# Side-chain swaps in an antibody Fv against a stress-response A/B barrel protein

The starting design is an antibody Fv that sits across a mostly helical face of its target, a stress-response A/B barrel domain-containing protein from leotiomyceta.

Target sequence: MTTTGVMHLVLFKLKDSLTEEQVKEFCDDMLALKSLCVHHETREPYIINSSGGRDNSPEGAQGGFTHGFVVEFSNEEQRDYYVFKDPAHQAFVKKNSPRFDDVRVLDYTKSVY

Starting design: VH: QVQLQESGPGLVKPSETLSLTCTVSGFSPSGTLDHWVRQAPGKGLEWLGVITSKGLATYNTPFTSRLTISVDTSKNQFSLKLSSVTAADTAVYYCARSYQRAMEHWGQGTLVTVSS VL: EIVLTQSPDFQSVTPKEKVTITCRASQSVVQFLHWYQQKPDQSPKLLIKHASELMSGIPSRFSGSGSGTDFTLTINSLEAEDAATYYCQQSLLPPLTFGQGTKLEIK

Structure prediction before any mutation:
């Protein structure tokens, strides 16, 4: 049994030209991945947790990124499946990538410093 | 320094299986992926597929029925098998290792000719 | 599948001139666009990753720019050793795809 969950941090720089409805649609799509992403072998959802929101940091260190999300996986294999194979994730990327000016990703295994 | 080297037969008969091995040496950070790319004589680069160190593979669409990529971490090797080859499969085959989504390291390439 | 179209297919260039090669994607790849150089009878060599990040050991005369669908590779003062074929490549979505290539020759 592994106790070493993987955290997937994603920052999006959404285009200024998006309407509030388009931003809401993007956010809804991103959060829906928790239920839509199922592993092809188990046919079960595998995202442990997902949350996110609009930047509201007053420090000015967000580098122009507008939204942040955190996705939790039980291990690296599940994270790799999400990133490289999952058709729901790929559909999300295909639909929403025209709405981004930039994306930044940082992943870590819990407690590995 | 990471080094990749392709090995395998340079001549394969039509309808048979093309089989190549890539041997990797040197240290790589975690999060690398291993790729096969080919180049027909005088043509551009064609991505064939990729595999993770845990054996999760993704193939280019035209090859999904004929191509198998596998990994043997105990030997620091990954391999390609392409079945039912024709003259159209004649190419230089490269193995490559990517880090952060970019193919930073390439083998020198090996020419495989499909001919009777 | 994301199609990458390079322009021009071929260019004959005088040394010390500025060269610009473009790559247009059929849909946004955000910043996940990379540039490779391939000299005759050699393996491809990564020059630039993530649109604009110059790889260690690559001369500073090479630069990349762009995001989304339109990308540019620039060689600010061409040298004879830069005669090669240049490829763009996207890594946002499988299948990973290359542009058709741009061959540079020295006049």
């Amino acid at each position: 049994m592994t106790t070493t969950g993987v955290m997937h941090l994603v920052l999006f720089k959404l285009k200024d030209s998006l309407t509030e409805e388009q931003v809401k649609e993007f956010c809804d799509d991103m959060l829906a991945l928790k239920s839509l992403c199922v592993h092809h072998e188990t046919r079960e959802p595998y995202i442990i947790n997902s949350s996110g929101g609009r930047d509201n940091s007053p420090e000015g260190a967000q580098g122009g990124f507008t939204h942040g999300f955190v996705v939790e996986f039980s291990n690296e294999e599940q994270r790799d499946y999400y990133v490289f194979k999952d058709p729901a994730h790929q559909a999300f990327v295909k639909k929403n990538s025209p709405r981004f000016d930039d994306v930044r990703v940082l992943d870590y295994t819990k407690s590995v410093y | 320094q990471v080094q990749l080297q392709e090995s395998g037969p340079g001549l394969v008969k039509p309808s048979e299986t093309l089989s190549l091995t890539c041997t990797v040496s040197g240290f790589s950070p975690s999060g690398t992926l291993d790729h096969w790319v080919r180049q027909a004589p005088g043509k551009g680069l064609e991505w064939l597929g990729v595999i993770t160190s845990k054996g999760l593979a993704t193939y280019n669409t035209p090859f999904t029925s004929r191509l198998t990529i596998s990994v043997d971490t105990s030997k620091n090797q990954f391999s390609l098998k392409l079945s039912s080859v024709t003259a159209a499969d004649t190419a230089v085959y490269y193995c490559a290792r990517s880090y952060q989504r970019a193919m930073e390291h390439w083998g020198q390439g090996t020419l495989v000719t499909v001919s009777s | 599948e994301i199609v990458l179209t390079q322009s021009p297919d071929f260019q004959s260039v005088t040394p010390k001139e500025k060269v610009t090669i473009t790559c247009r994607a059929s849909q946004s790849v955000v910043q996940f666009l990379h540039w490779y150089q391939q000299k005759p009878d050699q393996s491809p060599k990564l020059l630039i990753k993530h649109a604009s990040e110059l790889m260690s050991g690559i001369p500073s005369r090479f630069s990349g720019s762009g995001s989304g669908t339109d990308f540019t590779l620039t060689i600010n003062s061409l040298e004879a050793e830069d005669a090669a074929t240049y490829y763009c490549q996207q890594s946002l979505l499988p299948p990973l795809t290359f542009g058709q290539g741009t061959k540079l020759e020295i006049k």

Numbering is sequential along each chain, and residues without a chain label belong to the target. All structures and effects on binding are computed predictions, not measurements.

Heavy-chain L33 in CDR-H1 rests on F84, while CDR-H2 meets Y81 and K85. In CDR-L1, light-chain S28 lies against S97 and P98, and light-chain V30 against F100 and D102. CDR-L3 covers Q90, V93 and K94. Each mutant is built on, and compared with, the best design so far, called the reference.

## Light-chain S28D+L93Y

Predicted affinity for S28D+L93Y shows a large decline from the reference. Light-chain D28 keeps the backbone hydrogen bond to S97 and adds a salt bridge to K15, but loses serine's side-chain bond to the S97 backbone. Light-chain Y93 holds V93 and K94 but lets go of Q90. Either larger side chain may fit poorly, and the pair doesn't separate their effects.

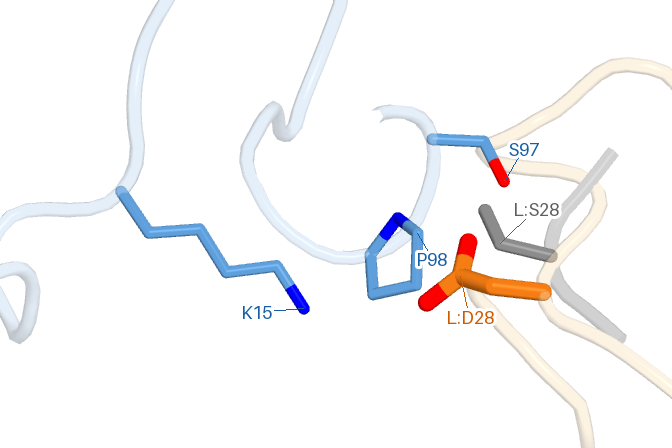
Light-chain S28D, old side chain gray and new one orange, with target K15, S97 and P98 in blue. These views use one predicted model apiece and draw its polar contacts as dashes; only those that persist from model to model count as bonds in the text.

## Heavy-chain A57W

For the A57W mutant, modelled affinity stays level. This CDR-H2 position hydrogen-bonds to K85 through its backbone before and after, which probably explains why a much larger side chain matters so little.

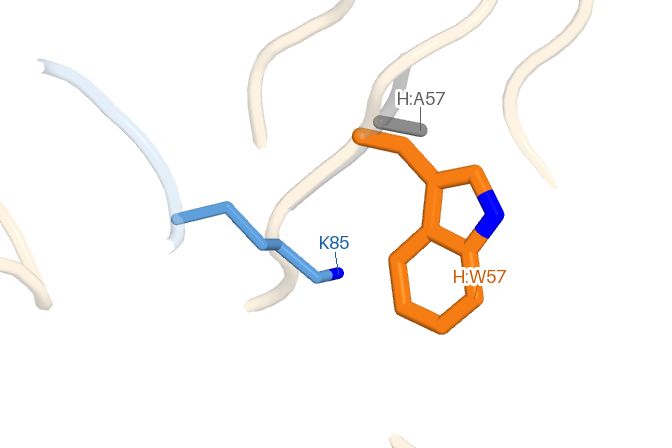
Heavy-chain A57W beside target K85.

## Light-chain S28L

The S28L mutant is expected to bind far more weakly than the reference. Serine hydrogen-bonds to S97 and nestles against P98; with leucine, the Fv cannot be placed reliably, so there are no new contacts to read. The site may only have room for a small residue.

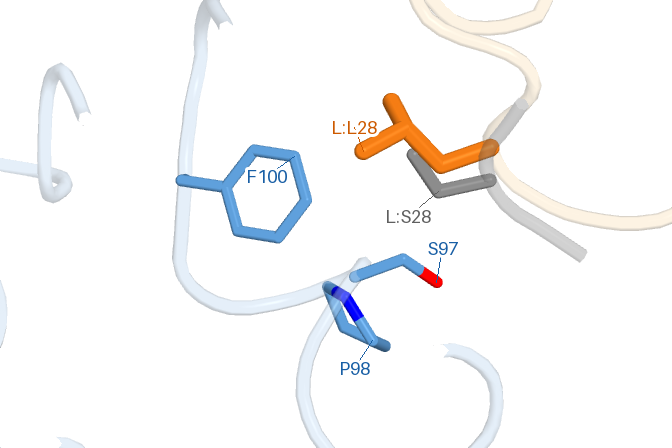
Light-chain S28L with target S97, P98 and F100.

## Light-chain P94T

With P94T, predicted binding stays put. This CDR-L3 position trades packing against Q90 for a hydrogen bond to it. Light-chain S28 also loses its side-chain bond to the S97 backbone, suggesting that serine's size matters more than that bond.

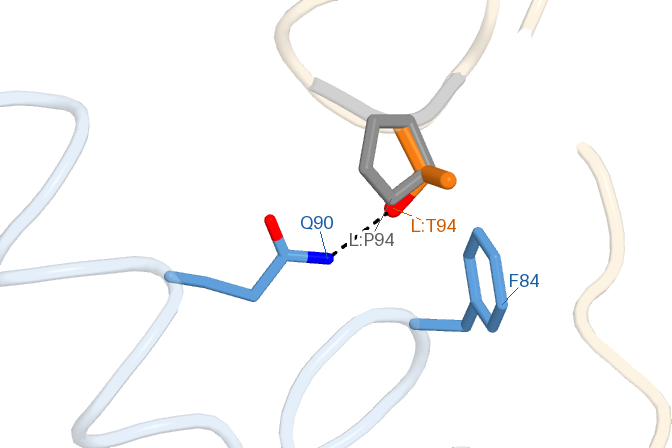
Light-chain P94T near target F84 and Q90.

## Heavy-chain T58V

There is reason to expect that T58V makes binding stronger. Threonine at this CDR-H2 position only grazes F84 and K85, whereas valine packs against both. A methyl in place of a hydroxyl plausibly suits the aromatic ring and lysine's aliphatic stem.

Heavy-chain T52 also reaches F84, heavy-chain L56 shifts from Y81 to D80 and F84, and light-chain P94 leaves Q90. This mutant becomes the reference.

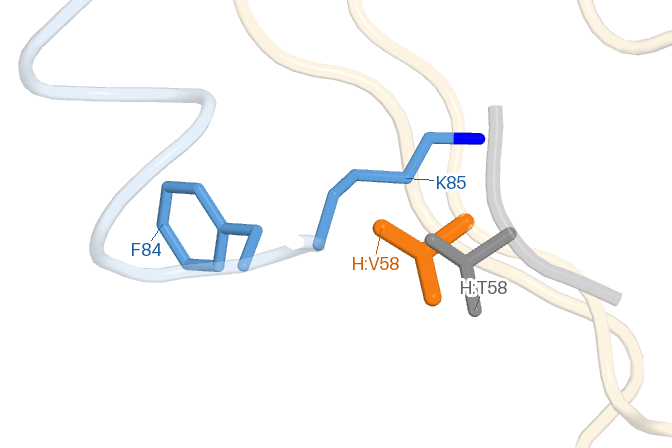
Heavy-chain T58V with target F84 and K85.

## Light-chain Q31K

Q31K, applied to this binder, yields tighter predicted binding and is carried forward. The CDR-L1 glutamine skims D101 and D102, and lysine skims only D102. Positive charge near these acidic strand residues may help, but such faint contacts don't explain the gain.

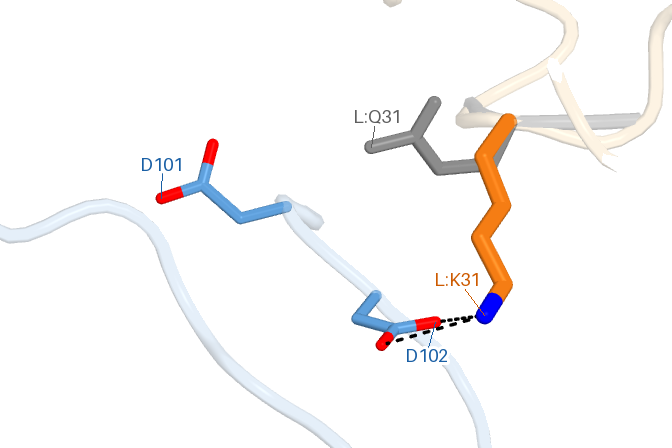
Light-chain Q31K near target D101 and D102.

## Heavy-chain L33V + light-chain V29L

Computed affinity for L33V+V29L improves on the reference, and both swaps are kept. Heavy-chain V33 rests on F84 as leucine does, and light-chain position 29 makes no lasting target contact with either residue.

The differences lie elsewhere. Heavy-chain K54 gains a salt bridge to E76 and heavy-chain L56 returns from F84 to Y81, while CDR-L1 gives up some packing on S97 and V103. The loops may be settling differently, but neither swap can take the credit alone.

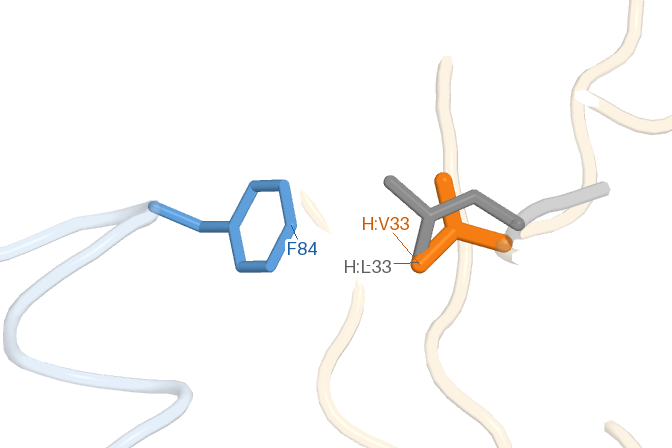
Heavy-chain L33V beside target F84.

## Heavy-chain T32A+K54N

For T32A+K54N, predicted affinity holds level with the reference. Heavy-chain position 32 has no steady hold on the target either way. Heavy-chain N54 replaces the E76 salt bridge with hydrogen bonds to E76 and D80, which may be a fair exchange on this acidic patch.

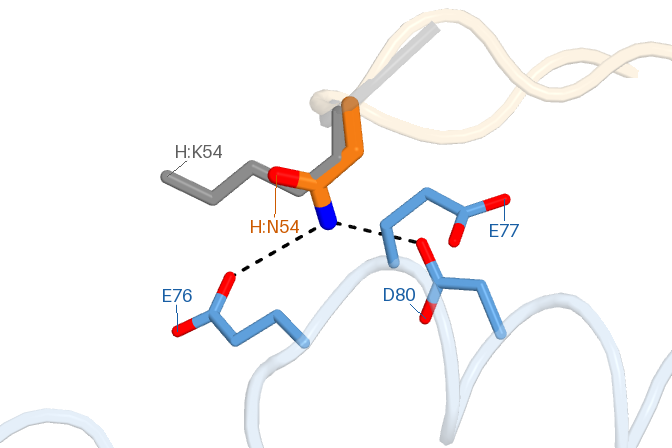
Heavy-chain K54N with target E76, E77 and D80.

## Heavy-chain T52F+K54E

The T52F+K54E mutant is expected to bind on par with the reference. Heavy-chain F52 still lies against D80 and F84 but lacks threonine's hydrogen bond to D80. Heavy-chain E54 gives up the salt bridge, touches E77 and brings negative charge close to E76 and D80. That looks unfavorable, and the contacts don't explain why it is tolerated.

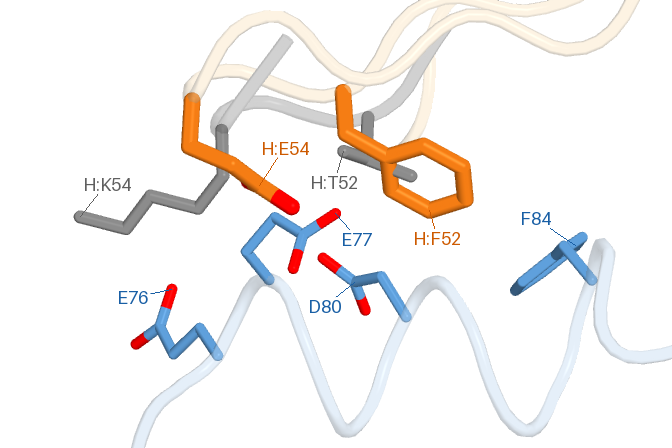
Heavy-chain T52F+K54E with target E76, E77, D80 and F84.

## Light-chain V30E+L92F

With V30E+L92F, predicted binding drops steeply. In the reference, light-chain V30 sits against S97, F100 and D102, and light-chain L92 against V93. The mutant has no trustworthy bound arrangement. Glutamate beside a phenyl ring and an aspartate is a plausible problem, though the added bulk in CDR-L3 could contribute too.

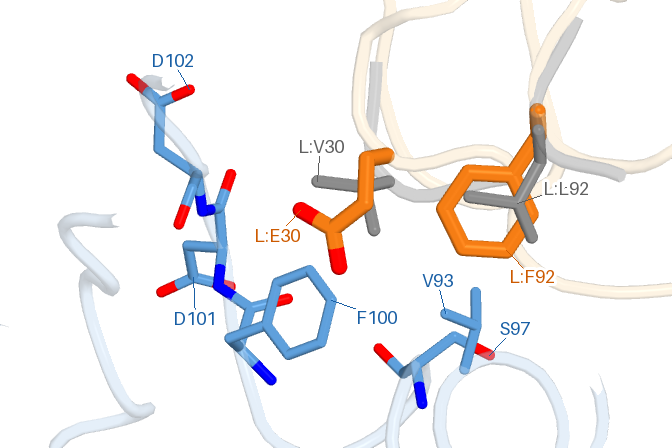
Light-chain V30E+L92F with target V93, S97, F100, D101 and D102.

## Light-chain L93E

We can expect L93E to make binding weaker. Leucine lies along Q90, V93 and K94, while glutamate merely brushes Q90 and forms no salt bridge with K94. This stretch of helix appears to favor nonpolar packing over a complementary charge.

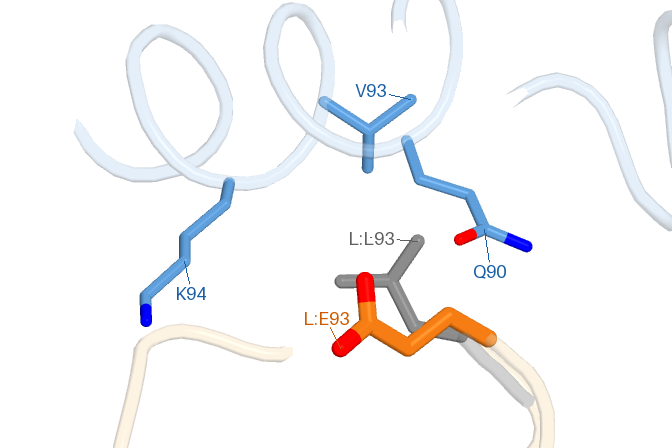
Light-chain L93E with target Q90, V93 and K94.

## Heavy-chain L56I

L56I yields a binder predicted to be equivalent to the reference. Leucine contacts D80 and Y81, and isoleucine adds E77 and K85. Either aliphatic shape seems adequate, so touching more residues need not be an advantage.

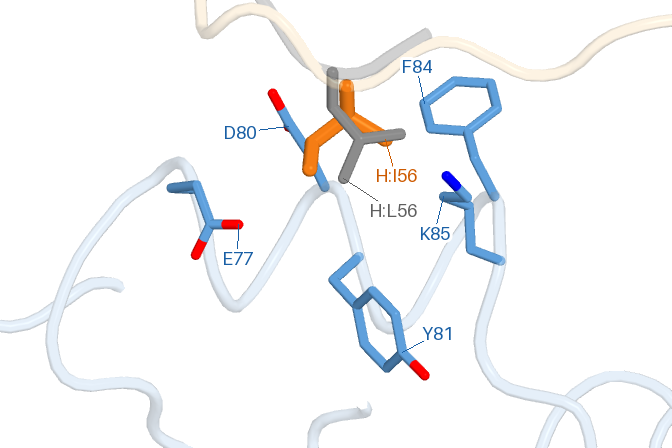
Heavy-chain L56I among target E77, D80, Y81, F84 and K85.

## Heavy-chain V58T

Modelled affinity for V58T shows no real departure from the reference. Restoring threonine exchanges the packing on F84 and K85 for a hydrogen bond to the F84 backbone. The starting threonine lacks that bond, which may be why valine helps in the starting design but only ties in this background. Valine stays.

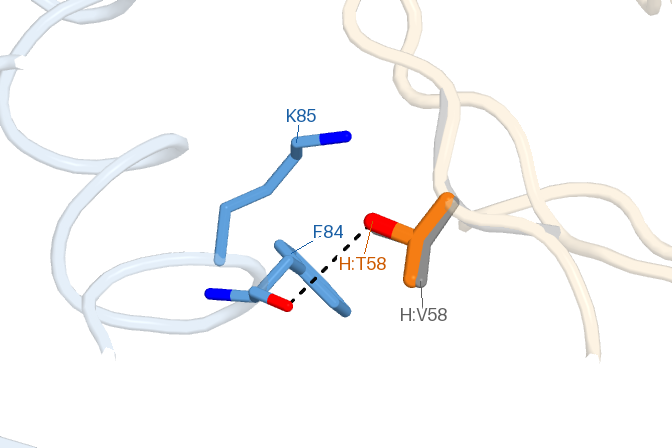
Heavy-chain V58T with target F84 and K85.

## Heavy-chain T52L

For the T52L mutant, computed affinity is about unchanged. Leucine keeps the packing on D80 and F84 without the hydrogen bond. Heavy-chain K54 loses its E76 salt bridge, and heavy-chain L56 leaves Y81. As with T52F+K54E, these polar links look dispensable.

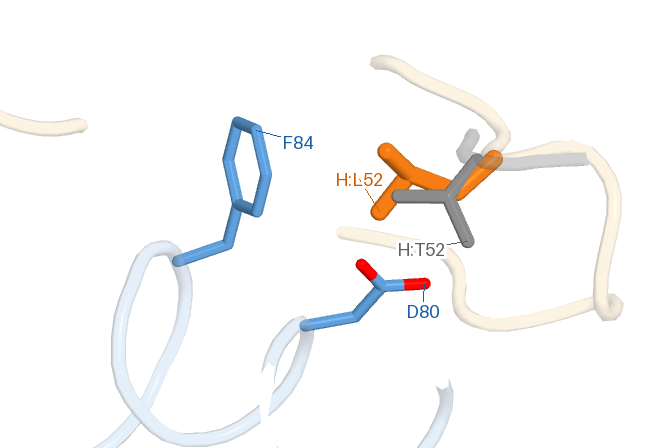
Heavy-chain T52L beside target D80 and F84.

## Light-chain L92F

The L92F mutant is predicted to bind more weakly than the reference. Phenylalanine keeps leucine's contact with V93 and extends to S97. Light-chain S28 now packs against S97 but loses its backbone hydrogen bond there, and light-chain V30 loses touch with S97. The ring probably crowds CDR-L1. The decline is smaller than for V30E+L92F, suggesting that the glutamate adds harm in that pair.

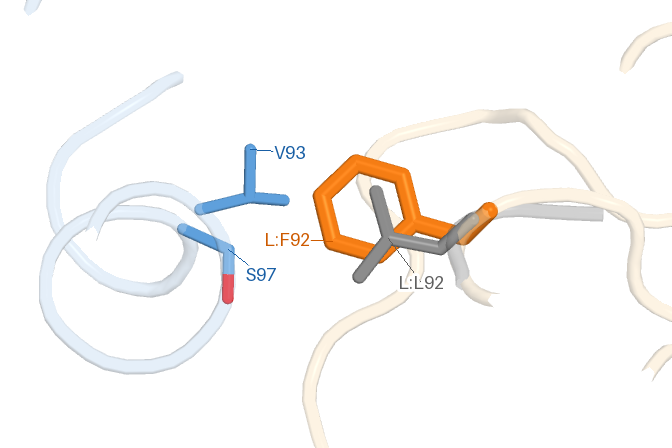
Light-chain L92F with target V93 and S97.

## Light-chain K31N

With K31N, modelled binding holds steady. In the current reference, light-chain K31 packs against D102 and forms a salt bridge with it. Asparagine offers a hydrogen bond instead, which apparently serves about as well.

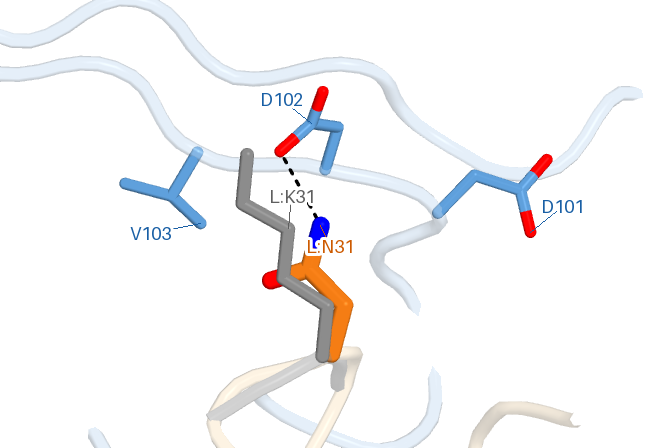
Light-chain K31N near target D101, D102 and V103.

## Light-chain K31L

K31L is expected to make binding neither stronger nor weaker. Leucine leans on D102 without the salt bridge, and light-chain F32 picks up V103. Since asparagine and leucine both match lysine, charge alone is an unlikely explanation for the Q31K gain.

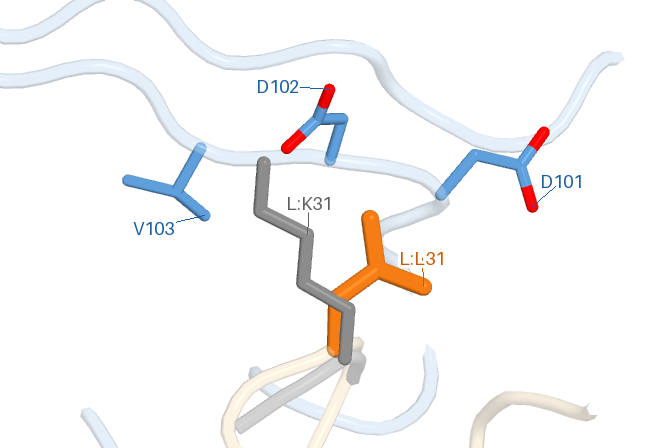
Light-chain K31L near target D101, D102 and V103.

## Heavy-chain L33V+T58V with light-chain V29L+Q31K

The best design overall carries these four swaps. Its predicted binding is far better than the start's, and its interface is modelled with confidence.

Final design: VH: QVQLQESGPGLVKPSETLSLTCTVSGFSPSGTVDHWVRQAPGKGLEWLGVITSKGLAVYNTPFTSRLTISVDTSKNQFSLKLSSVTAADTAVYYCARSYQRAMEHWGQGTLVTVSS VL: EIVLTQSPDFQSVTPKEKVTITCRASQSLVKFLHWYQQKPDQSPKLLIKHASELMSGIPSRFSGSGSGTDFTLTINSLEAEDAATYYCQQSLLPPLTFGQGTKLEIK

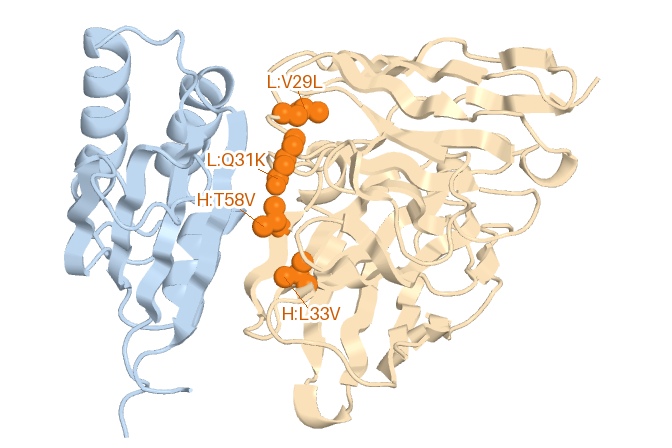
The whole final complex, target pale blue and binder pale orange, with side chains that differ from the start as orange spheres.

## What this target wants from a binder

The predictions are most demanding where the light chain meets the target from Q90 to D102. They favor a small residue at light-chain 28 with its backbone bonded to S97, a compact nonpolar one at light-chain 30, and leucines at light-chain 92 and 93 over V93. Light-chain 31 accepts lysine, asparagine or leucine against D102.

Around F84 and K85, they favor modest aliphatic side chains: valine at heavy-chain 33 (tested only alongside light-chain V29L) and at heavy-chain 58, where threonine does as well in the final background. Heavy-chain 56 takes leucine or isoleucine, heavy-chain 57 works through its backbone, and heavy-chain 52 and 54 tolerate varied chemistry.

The swaps to avoid are leucine at light-chain 28, phenylalanine at light-chain 92 (especially with V30E), glutamate at light-chain 93, and light-chain S28D+L93Y. Overall, the predictions favor preserving the close fit around V93 and S97 over adding salt bridges.